# Side-chain replacements in a minibinder against a Thermomicrobia inorganic diphosphatase

The target was inorganic diphosphatase from Thermomicrobia, an enzyme that hydrolyses pyrophosphate to phosphate. The site combined a cluster of acidic residues on strands and loops with a neighbouring surface rich in aromatic residues and prolines.

Target sequence: MMIIDAVIEDPKGATCRHYLDRRTGEWHAVPYPFTVDPWPANYGFLPGTHNPADDDELDVIVLAREPLATGTQLPVRPVALLRLADGDHKILAVAAGDPVYGGIAALDDVPAADLIAIEQWFPEKGRFLGWEDAARAEALITRAGAEDQARAGDTALP

Starting minibinder, 88 residues: MSSSKNKNVRKGFPPSPMALELMDEILEKYKELSGDEEKAEKVKEAFENGNMEDAIDVIFELAEAVKEKGLYEELKDELKELWFLIVY

Modelled complex:
Amino acid sequence: MMIIDAVIEDPKGATCRHYLDRRTGEWHAVPYPFTVDPWPANYGFLPGTHNPADDDELDVIVLAREPLATGTQLPVRPVALLRLADGDHKILAVAAGDPVYGGIAALDDVPAADLIAIEQWFPEKGRFLGWEDAARAEALITRAGAEDQARAGDTALP
Amino acid sequence: MSSSKNKNVRKGFPPSPMALELMDEILEKYKELSGDEEKAEKVKEAFENGNMEDAIDVIFELAEAVKEKGLYEELKDELKELWFLIVY
Repeated sequence: MMIIDAVIEDPKGATCRHYLDRRTGEWHAVPYPFTVDPWPANYGFLPGTHNPADDDELDVIVLAREPLATGTQLPVRPVALLRLADGDHKILAVAAGDPVYGGIAALDDVPAADLIAIEQWFPEKGRFLGWEDAARAEALITRAGAEDQARAGDTALP
Repeated sequence: MSSSKNKNVRKGFPPSPMALELMDEILEKYKELSGDEEKAEKVKEAFENGNMEDAIDVIFELAEAVKEKGLYEELKDELKELWFLIVY
């Protein structure tokens, strides 16, 4: 079973987007330009990964009993891959050691209510393609980790 | 060269093909319903050529224009979808 670090951007229940300014290390909050339902899980990224398609880290959705504050770093276990039509697939993970979710290791064990809430929160039209299992999620993470290591070898641009 | 701000914030750019298609759909409806072709063309150019912060600003600008024209109920779902394609 894979355990990796995640960094939280948007806590469960958030109604705005948080992003990290890499230059300053500061977090910024950006309100939505419209009314949106609160985010049903914690959202963030996996440090030490690189997706060449968008030149950024892999995104992760983290299940935990409590909202996880912006900037929290924690160990997570990948349990599924959320496929999206735009190719920007998301890792679904559980917070390791969490009293509610920490024992979940496979997609089939994730509460159906959590899966439904996540897929319905994304706009319905053309984005959600389905869930894939933990093995697929782990394979993507491993590939993205290798991409990050290769990119780090090329970092000396003026 | 890409905008230096794309490398300073998490979330890569340019917008995905799906985001570009959706913006085009939104702007066609906006033009048809409002008649404001000049705003639509300026928004399209800024969206296609900007970084993530520019795209955020452009979506806010478009959302305000949509509200000003009384078109929010017609376009809010597509604007929400576009926002999510950009920031998530």

All structures and binding effects described here were computed, not measured.

In the starting model, the binder's N-terminal loop placed Arg10 and Lys11 among target Glu9, Asp56, Asp59 and Asp88. Binder helices 3 and 4 covered the target stretch from Val30 to Val36, and the binder's last residue, Tyr88, lay among target Tyr32, Tyr43 and Trp121. Each design was made from, and compared with, the best one so far, called the reference.

## Design 1: M18E, K80R and L85Q

Binder Met18, in helix 1, rested on target Ala85 and Asp86. In helix 4, Lys80 lay against target Phe34 and Val36, and Leu85 against target Asp86 and Arg127. Predicted affinity decreased, and the starting design remained the reference. Arg80 hydrogen-bonded to the backbone of target Trp121, but Glu18 and Gln85 only grazed target Arg127. Losing the nonpolar packing probably outweighed the new polar contacts.

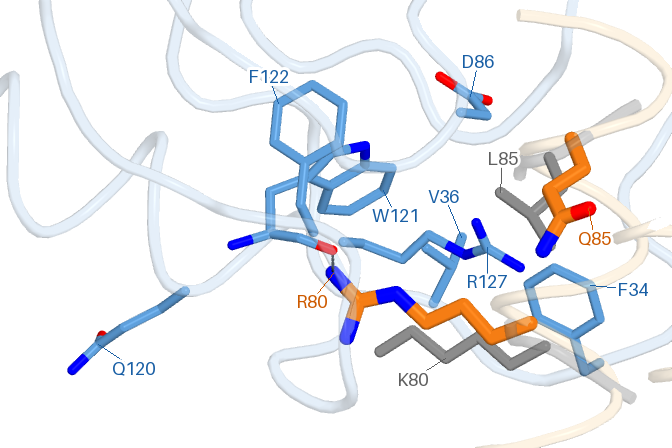
K80R and L85Q near target Phe34, Trp121 and Arg127, with old side chains gray, new ones orange and target residues blue. Dashes in these pictures mark polar contacts in a single prediction; the text goes by what most predictions agree on, which may be fewer bonds.

## Design 2: E53H and V87D

Binder Glu53, in helix 3, had no stable partner, while Val87, in helix 4, met target Arg17 through packing and a backbone hydrogen bond. The prediction was essentially unchanged, so the reference stayed. His53 remained free, and Asp87 formed a salt bridge with Arg17. The pose shifted and binder Lys11 lost its bridge to target Asp88, so gains and losses may have cancelled.

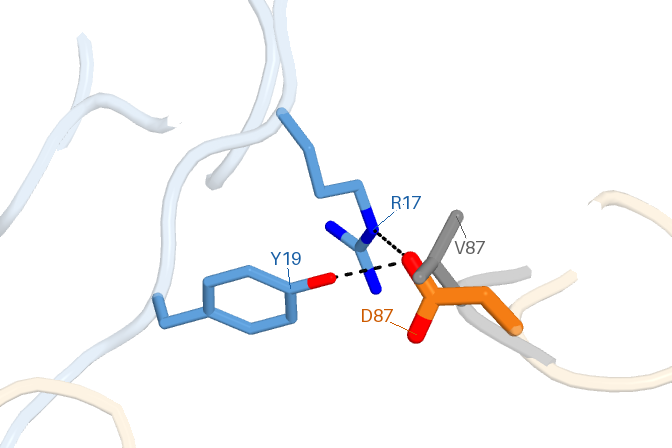
V87D beside target Arg17 and Tyr19.

## Design 3: N8Q and V87D

Here the same replacement of Val87, beside target Arg17, was paired with one at binder Asn8, which brushed target residues Leu20 to Arg23. This design came out about level in the prediction and was not kept. Gln8 found no partner, while Asp87 retained valine's contacts and added the salt bridge. Again the pose shifted and the bridge to target Asp88 disappeared, perhaps offsetting the gain.

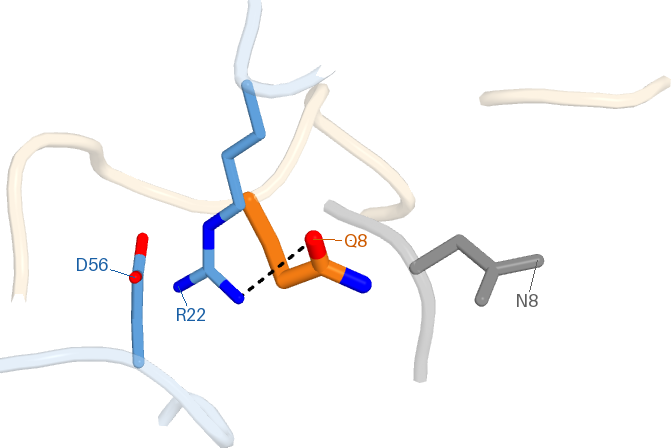
N8Q near target Arg22 and Asp56, with the old binder laid onto the new pose.

## Design 4: G12H and L79W

Binder Gly12 shared a backbone hydrogen bond with target Asp54, and Leu79, in helix 4, just reached target Phe34. The pair was predicted to weaken binding and was dropped. Trp79 settled against target Pro33 and Phe34, but His12 lost the hydrogen bond and the pose moved. Glycine may have allowed a loop conformation that histidine disfavored, although the bulky tryptophan could also have displaced the binder.

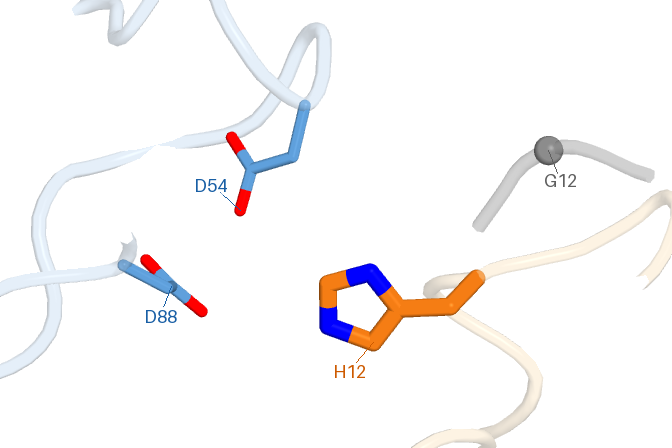
G12H near target Asp54 and Asp88, with the old binder superposed on the new pose.

## Design 5: M18E, W83F and Y88Q

Binder Met18 touched target Ala85 and Asp86, and Trp83, in helix 4, covered target Val30, Tyr32, Pro33 and Phe34. Binder Tyr88 occupied its aromatic pocket, hydrogen-bonding to target Asp10 and Tyr32. Predicted affinity decreased sharply, and the reference stood. The binder could not be placed reliably, leaving no new contacts to interpret. Reducing two well-embedded aromatics while putting a carboxylate near Asp86 plausibly removed too much support.

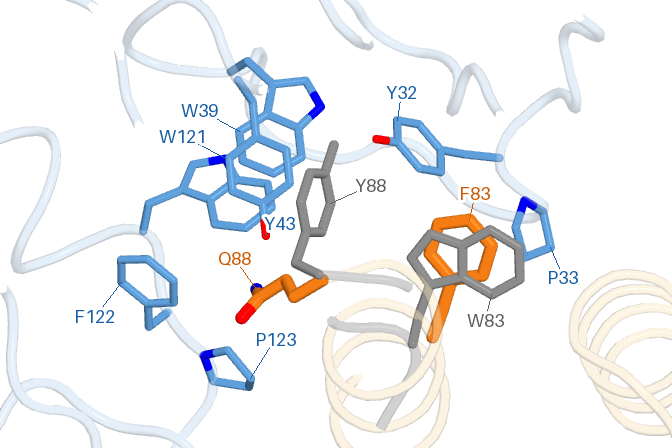
Y88Q and W83F with target Tyr32, Pro33, Tyr43 and Trp121.

## Design 6: K5N, N8D and F13R

In the binder's N-terminal loop, Lys5 and Phe13 had no lasting contacts, and Asn8 only skimmed the target around Arg22. The design came out ahead in the prediction and became the reference. Arg13 now lay against target Asp54, Asp8 lightly touched target Arg22, and Asn5 stayed free. An arginine probably suited this acidic surface better than a phenylalanine, though its effect was not isolated.

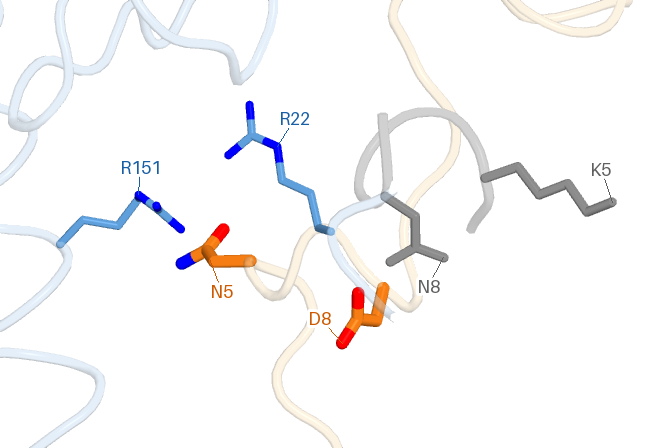
K5N and N8D near target Arg22 and Arg151, with the old binder laid onto the new pose.

## Design 7: E53L and A63L

Along binder helix 3, Glu53 made no persistent contact and Ala63 now scarcely reached target Pro33. Predicted affinity increased, and both leucines were carried forward. Leu53 leaned on target Tyr19 and Leu63 on Pro33, while binder Asp8 gained a backbone hydrogen bond to target Arg22 and a salt bridge to target Arg23. Covering the tyrosine and proline rings with nonpolar side chains was a likely source of the gain.

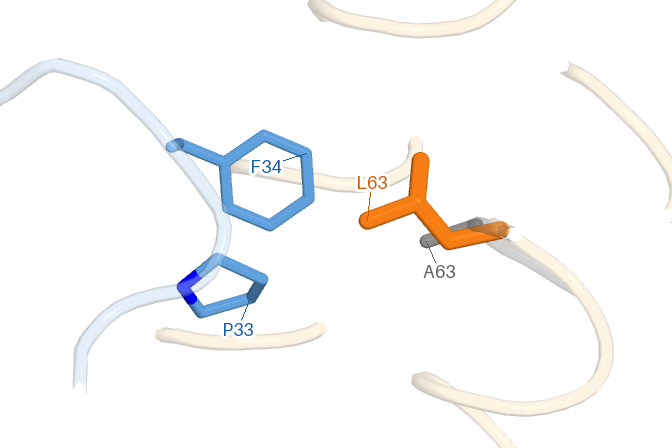
A63L beside target Pro33 and Phe34.

## Design 8: K11E and F84R

Binder Lys11 formed salt bridges with target Asp54, Asp59 and Asp88, and Phe84, in helix 4, nestled among target Val36, Trp121, Pro123 and Glu124. The design fell behind in the prediction and was set aside. Glu11 paired with target Arg17 but faced the like charges of target Glu9, Asp56 and Asp59, and Arg84 kept only Trp121. Both repulsion and lost packing probably contributed.

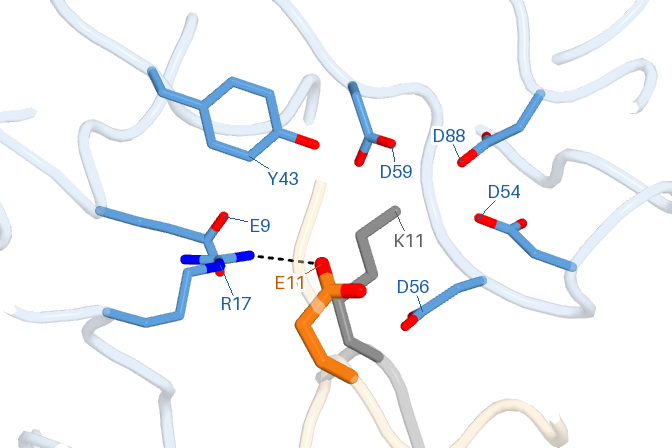
K11E among target Glu9, Arg17, Asp54, Asp56, Asp59 and Asp88.

## Design 9: R13M and M52Y

In the reference, binder Arg13 bridged target Asp54 and Asp88, whereas Met52, in helix 3, had no regular partner. Predicted affinity decreased, so neither replacement was kept. Met13 lay against target Asp54 and Asp55 but could not pair with their charges, and Tyr52 added no contact. Binder residues 8 to 10 also lost interactions, suggesting that the arginine had helped hold the loop in place.

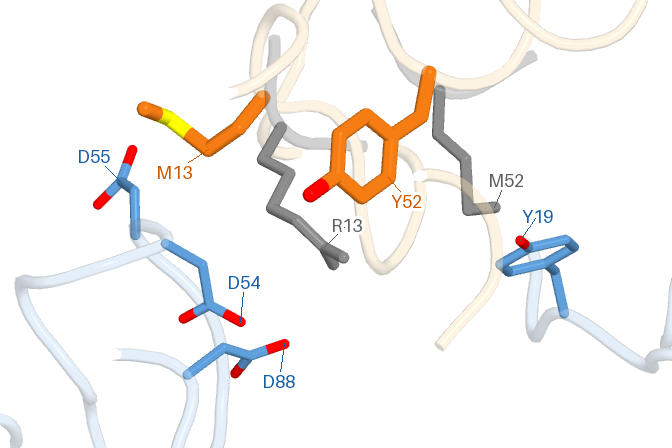
R13M and M52Y with target Tyr19, Asp54, Asp55 and Asp88.

## Design 10: M52I and K76Q

Binder Met52 made no consistent contact, and Lys76 only grazed target Phe34. These replacements were predicted to weaken binding and were discarded. Ile52 and Gln76 were just as peripheral as their predecessors. Elsewhere, binder Phe84 left target Glu124 and binder Ile56 reached target Tyr19, but the contacts offered no clear explanation.

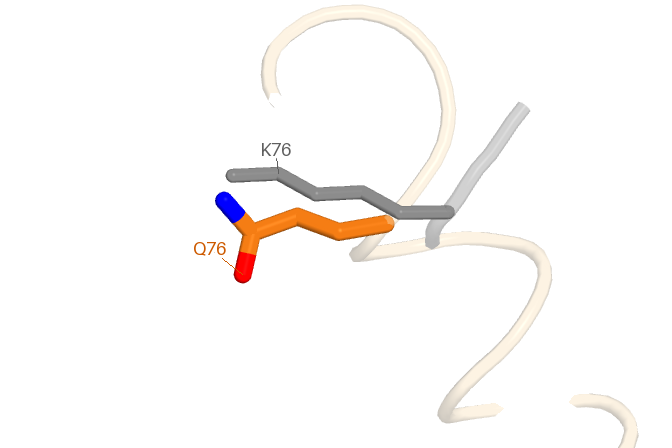
K76Q, with no target residue near enough to be drawn.

## Design 11: L79Y and E81R

On binder helix 4, Leu79 rested against target Phe34, and Glu81 against target Pro123 and Glu124. The design came out behind in the prediction, leaving the reference unchanged. Both new residues kept those contacts, and Arg81 added a salt bridge to Glu124. Small losses elsewhere may have outweighed it, including the hydrogen bond from binder Lys80 to target Thr35 and the bridge from binder Arg13 to target Asp54.

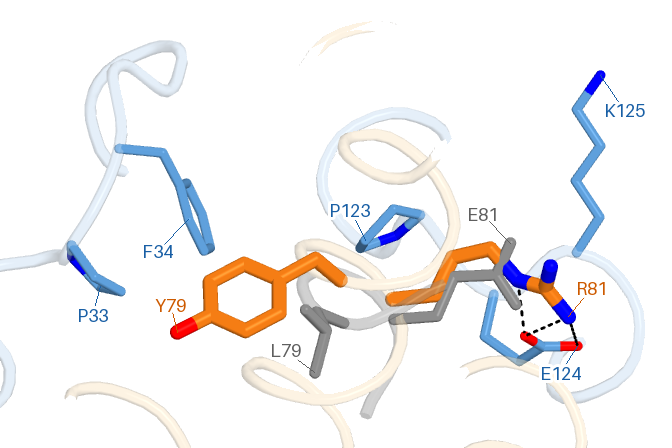
E81R and L79Y with target Phe34, Pro123, Glu124 and Lys125.

## Design 12: N6R and I56N

Asn6, in the binder's loop, had no settled contact, and Ile56, in helix 3, just brushed target Val30. Predicted affinity decreased greatly, and the pair was dropped. Arg6 stayed free and Asn56 still brushed Val30, although binder Arg13, Trp83 and Phe84 all lost interactions. A polar residue may have unsettled the binder's nonpolar face, but the local contacts did not explain so large a fall.

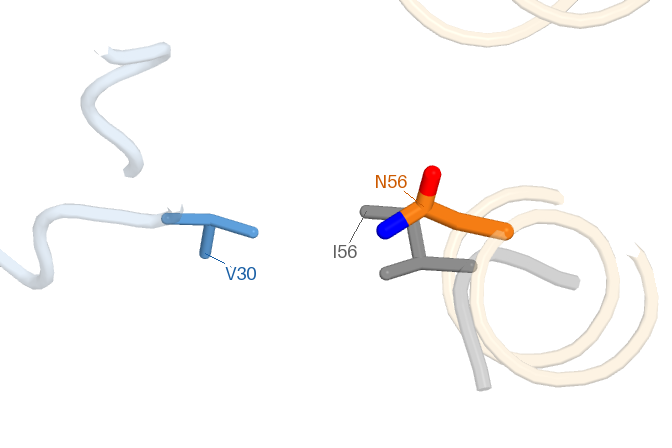
I56N beside target Val30.

## Design 13: M18S and L53Y

Binder Met18 spanned target Ala85, Asp86 and Arg127, and binder Leu53 lay on target Tyr19. This design came out far behind in the prediction and was not retained. Tyr53 still met Tyr19, but Ser18 hardly reached Asp86, and binder Asp8, Lys11 and Arg13 lost salt bridges. Serine was probably too short to fill methionine's place, though the tyrosine may have shared responsibility.

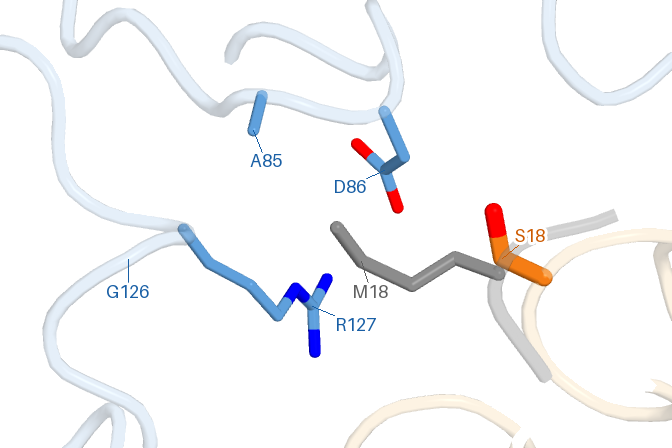
M18S near target Ala85, Asp86 and Arg127.

## Design 14: V9R, K80N and Y88F

Binder Val9 touched target Tyr19, and binder Lys80 lay along target Phe34 and Val36 while bonding to the Thr35 backbone. The hydroxyl of binder Tyr88 engaged target Asp10 and Tyr32. Predicted affinity decreased, and the reference held. Phe88 kept the ring packing but lacked the hydroxyl's bonds, Asn80 retained only Phe34, and Arg9 left Tyr19 to graze target Arg22. Any of these losses could have mattered.

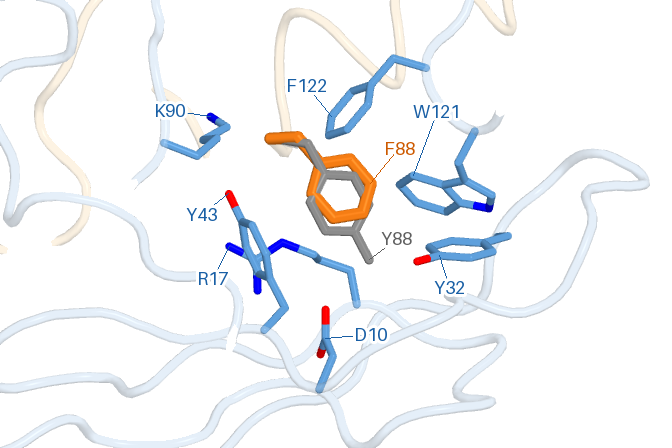
Y88F among target Asp10, Arg17, Tyr32, Tyr43 and Trp121.

## Design 15: F60E and Y88N

Binder Phe60, in helix 3, covered target Val30 and Pro33, while binder Tyr88 sat against target Arg17, Tyr32, Tyr43 and Trp121. Replacing them was predicted to weaken binding, so both were left as they were. Glu60 lost touch with the target, and Asn88 kept only Trp121 and a backbone hydrogen bond to target Lys90. New contacts elsewhere apparently could not make up for the missing rings.

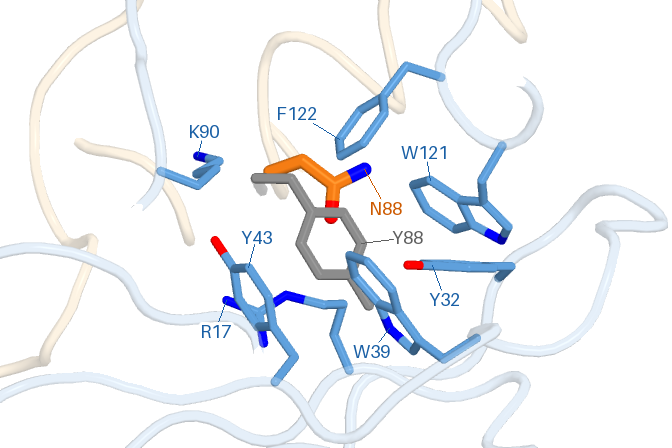
Y88N among target Tyr32, Tyr43, Lys90 and Trp121.

## Design 16: S4K and E48D

Neither binder Ser4, in the N-terminal loop, nor Glu48, in helix 2, engaged the target consistently. Predicted affinity increased, making this design the reference. The new side chains had no stable partners either, but binder Asn5 gained a hydrogen bond to target Asp55, and the backbone of binder Lys7 bonded to target Arg22. Extra positive charge may have drawn the loop toward the acidic surface, although direct contacts gave no explanation.

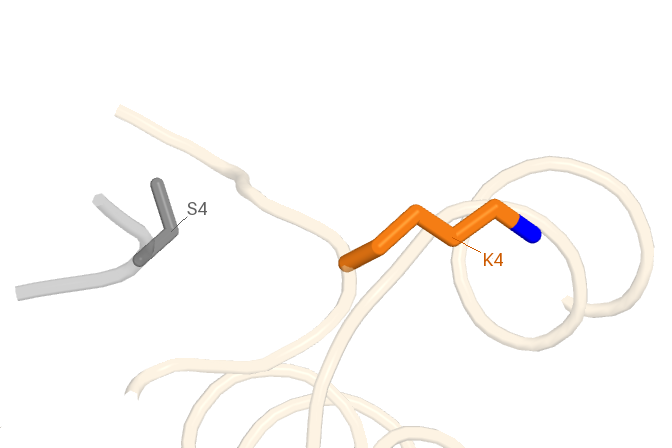
S4K, with the old binder laid onto the new pose and no target residue close enough to draw.

## Design 17: N5D, R13F and E81D

Binder Asn5 bonded to target Asp55, and binder Arg13 bridged target Asp54 and Asp88. Binder Glu81 lay along target Pro123 to Lys125, pairing with that lysine. The combination was predicted to weaken binding greatly and was discarded. Asp5 lost its partner, Phe13 touched Asp54 without any charge pairing, and Asp81 sat near the like charge of target Glu124. Poorer electrostatics in both regions was the likely cause.

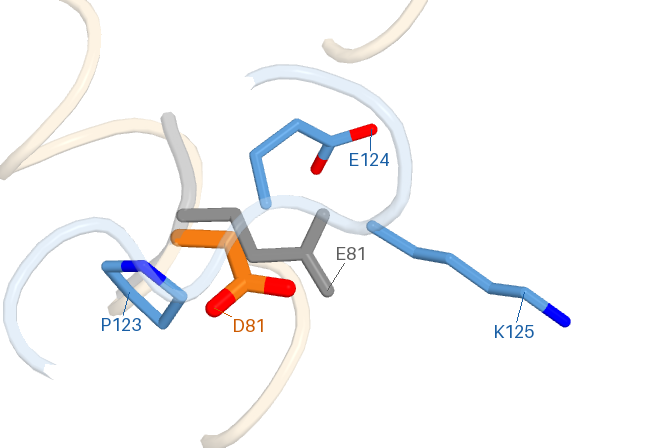
E81D beside target Pro123, Glu124 and Lys125.

## Design 18: K7E and K80V

Binder Lys7 bridged target Asp55 and bonded through its backbone to target Arg22, though it lay near target Arg151. Binder Lys80 contacted target Phe34, Thr35 and Val36. The design came out behind in the prediction and was not adopted. Glu7 merely skimmed Arg22, and Val80 met target Phe34 and Pro123 but lost the bond to Thr35. Both the charge reversal and the shorter side chain plausibly contributed.

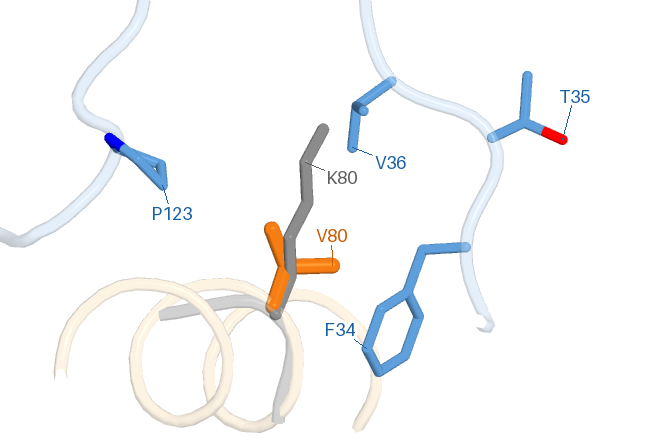
K80V with target Phe34, Thr35, Val36 and Pro123.

## The final design: S4K, K5N, N8D, F13R, E48D, E53L and A63L

Design 16, which inherited the replacements of designs 6 and 7, was the best overall. It came out far ahead of the start in the prediction, with a confidently modelled interface.

Final sequence: MSSKNNKDVRKGRPPSPMALELMDEILEKYKELSGDEEKAEKVKEAFDNGNMLDAIDVIFELLEAVKEKGLYEELKDELKELWFLIVY

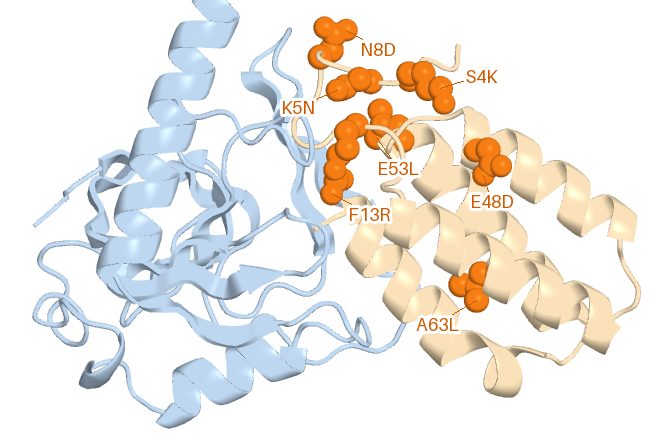
The whole final complex, with the target pale blue, the binder pale orange and side chains that differ from the start as orange spheres.

## What the predictions favored against this target

Over the acidic cluster, the predictions favored a positively charged binder loop. Lys7, Arg10, Lys11 and Arg13 supplied the salt bridges, although Arg10 was never varied. A negative charge fitted at binder position 8, where it faced target Arg23.

The rest of the interface favored nonpolar bulk: binder Met18 against target Ala85 and Asp86, binder Val9 and Leu53 on target Tyr19, and binder Phe60, Leu63 and Trp83 around target Pro33. Binder Phe84 and Tyr88 placed rings against target Trp121, with the tyrosine hydroxyl adding hydrogen bonds. At binder positions 80 and 81, lysine and glutamate combined packing with polar contacts, while position 87 tolerated valine or aspartate.

Because replacements always came in groups, these preferences remain inferences. The predictions argued against acidic residues at binder positions 5, 7 and 11, against giving up Gly12 or Arg13, and against polar replacements at positions 18, 56, 60, 84 and 85 or loss of the tyrosine at 88. They also gave little reward for a new salt bridge when existing contacts were lost along with it.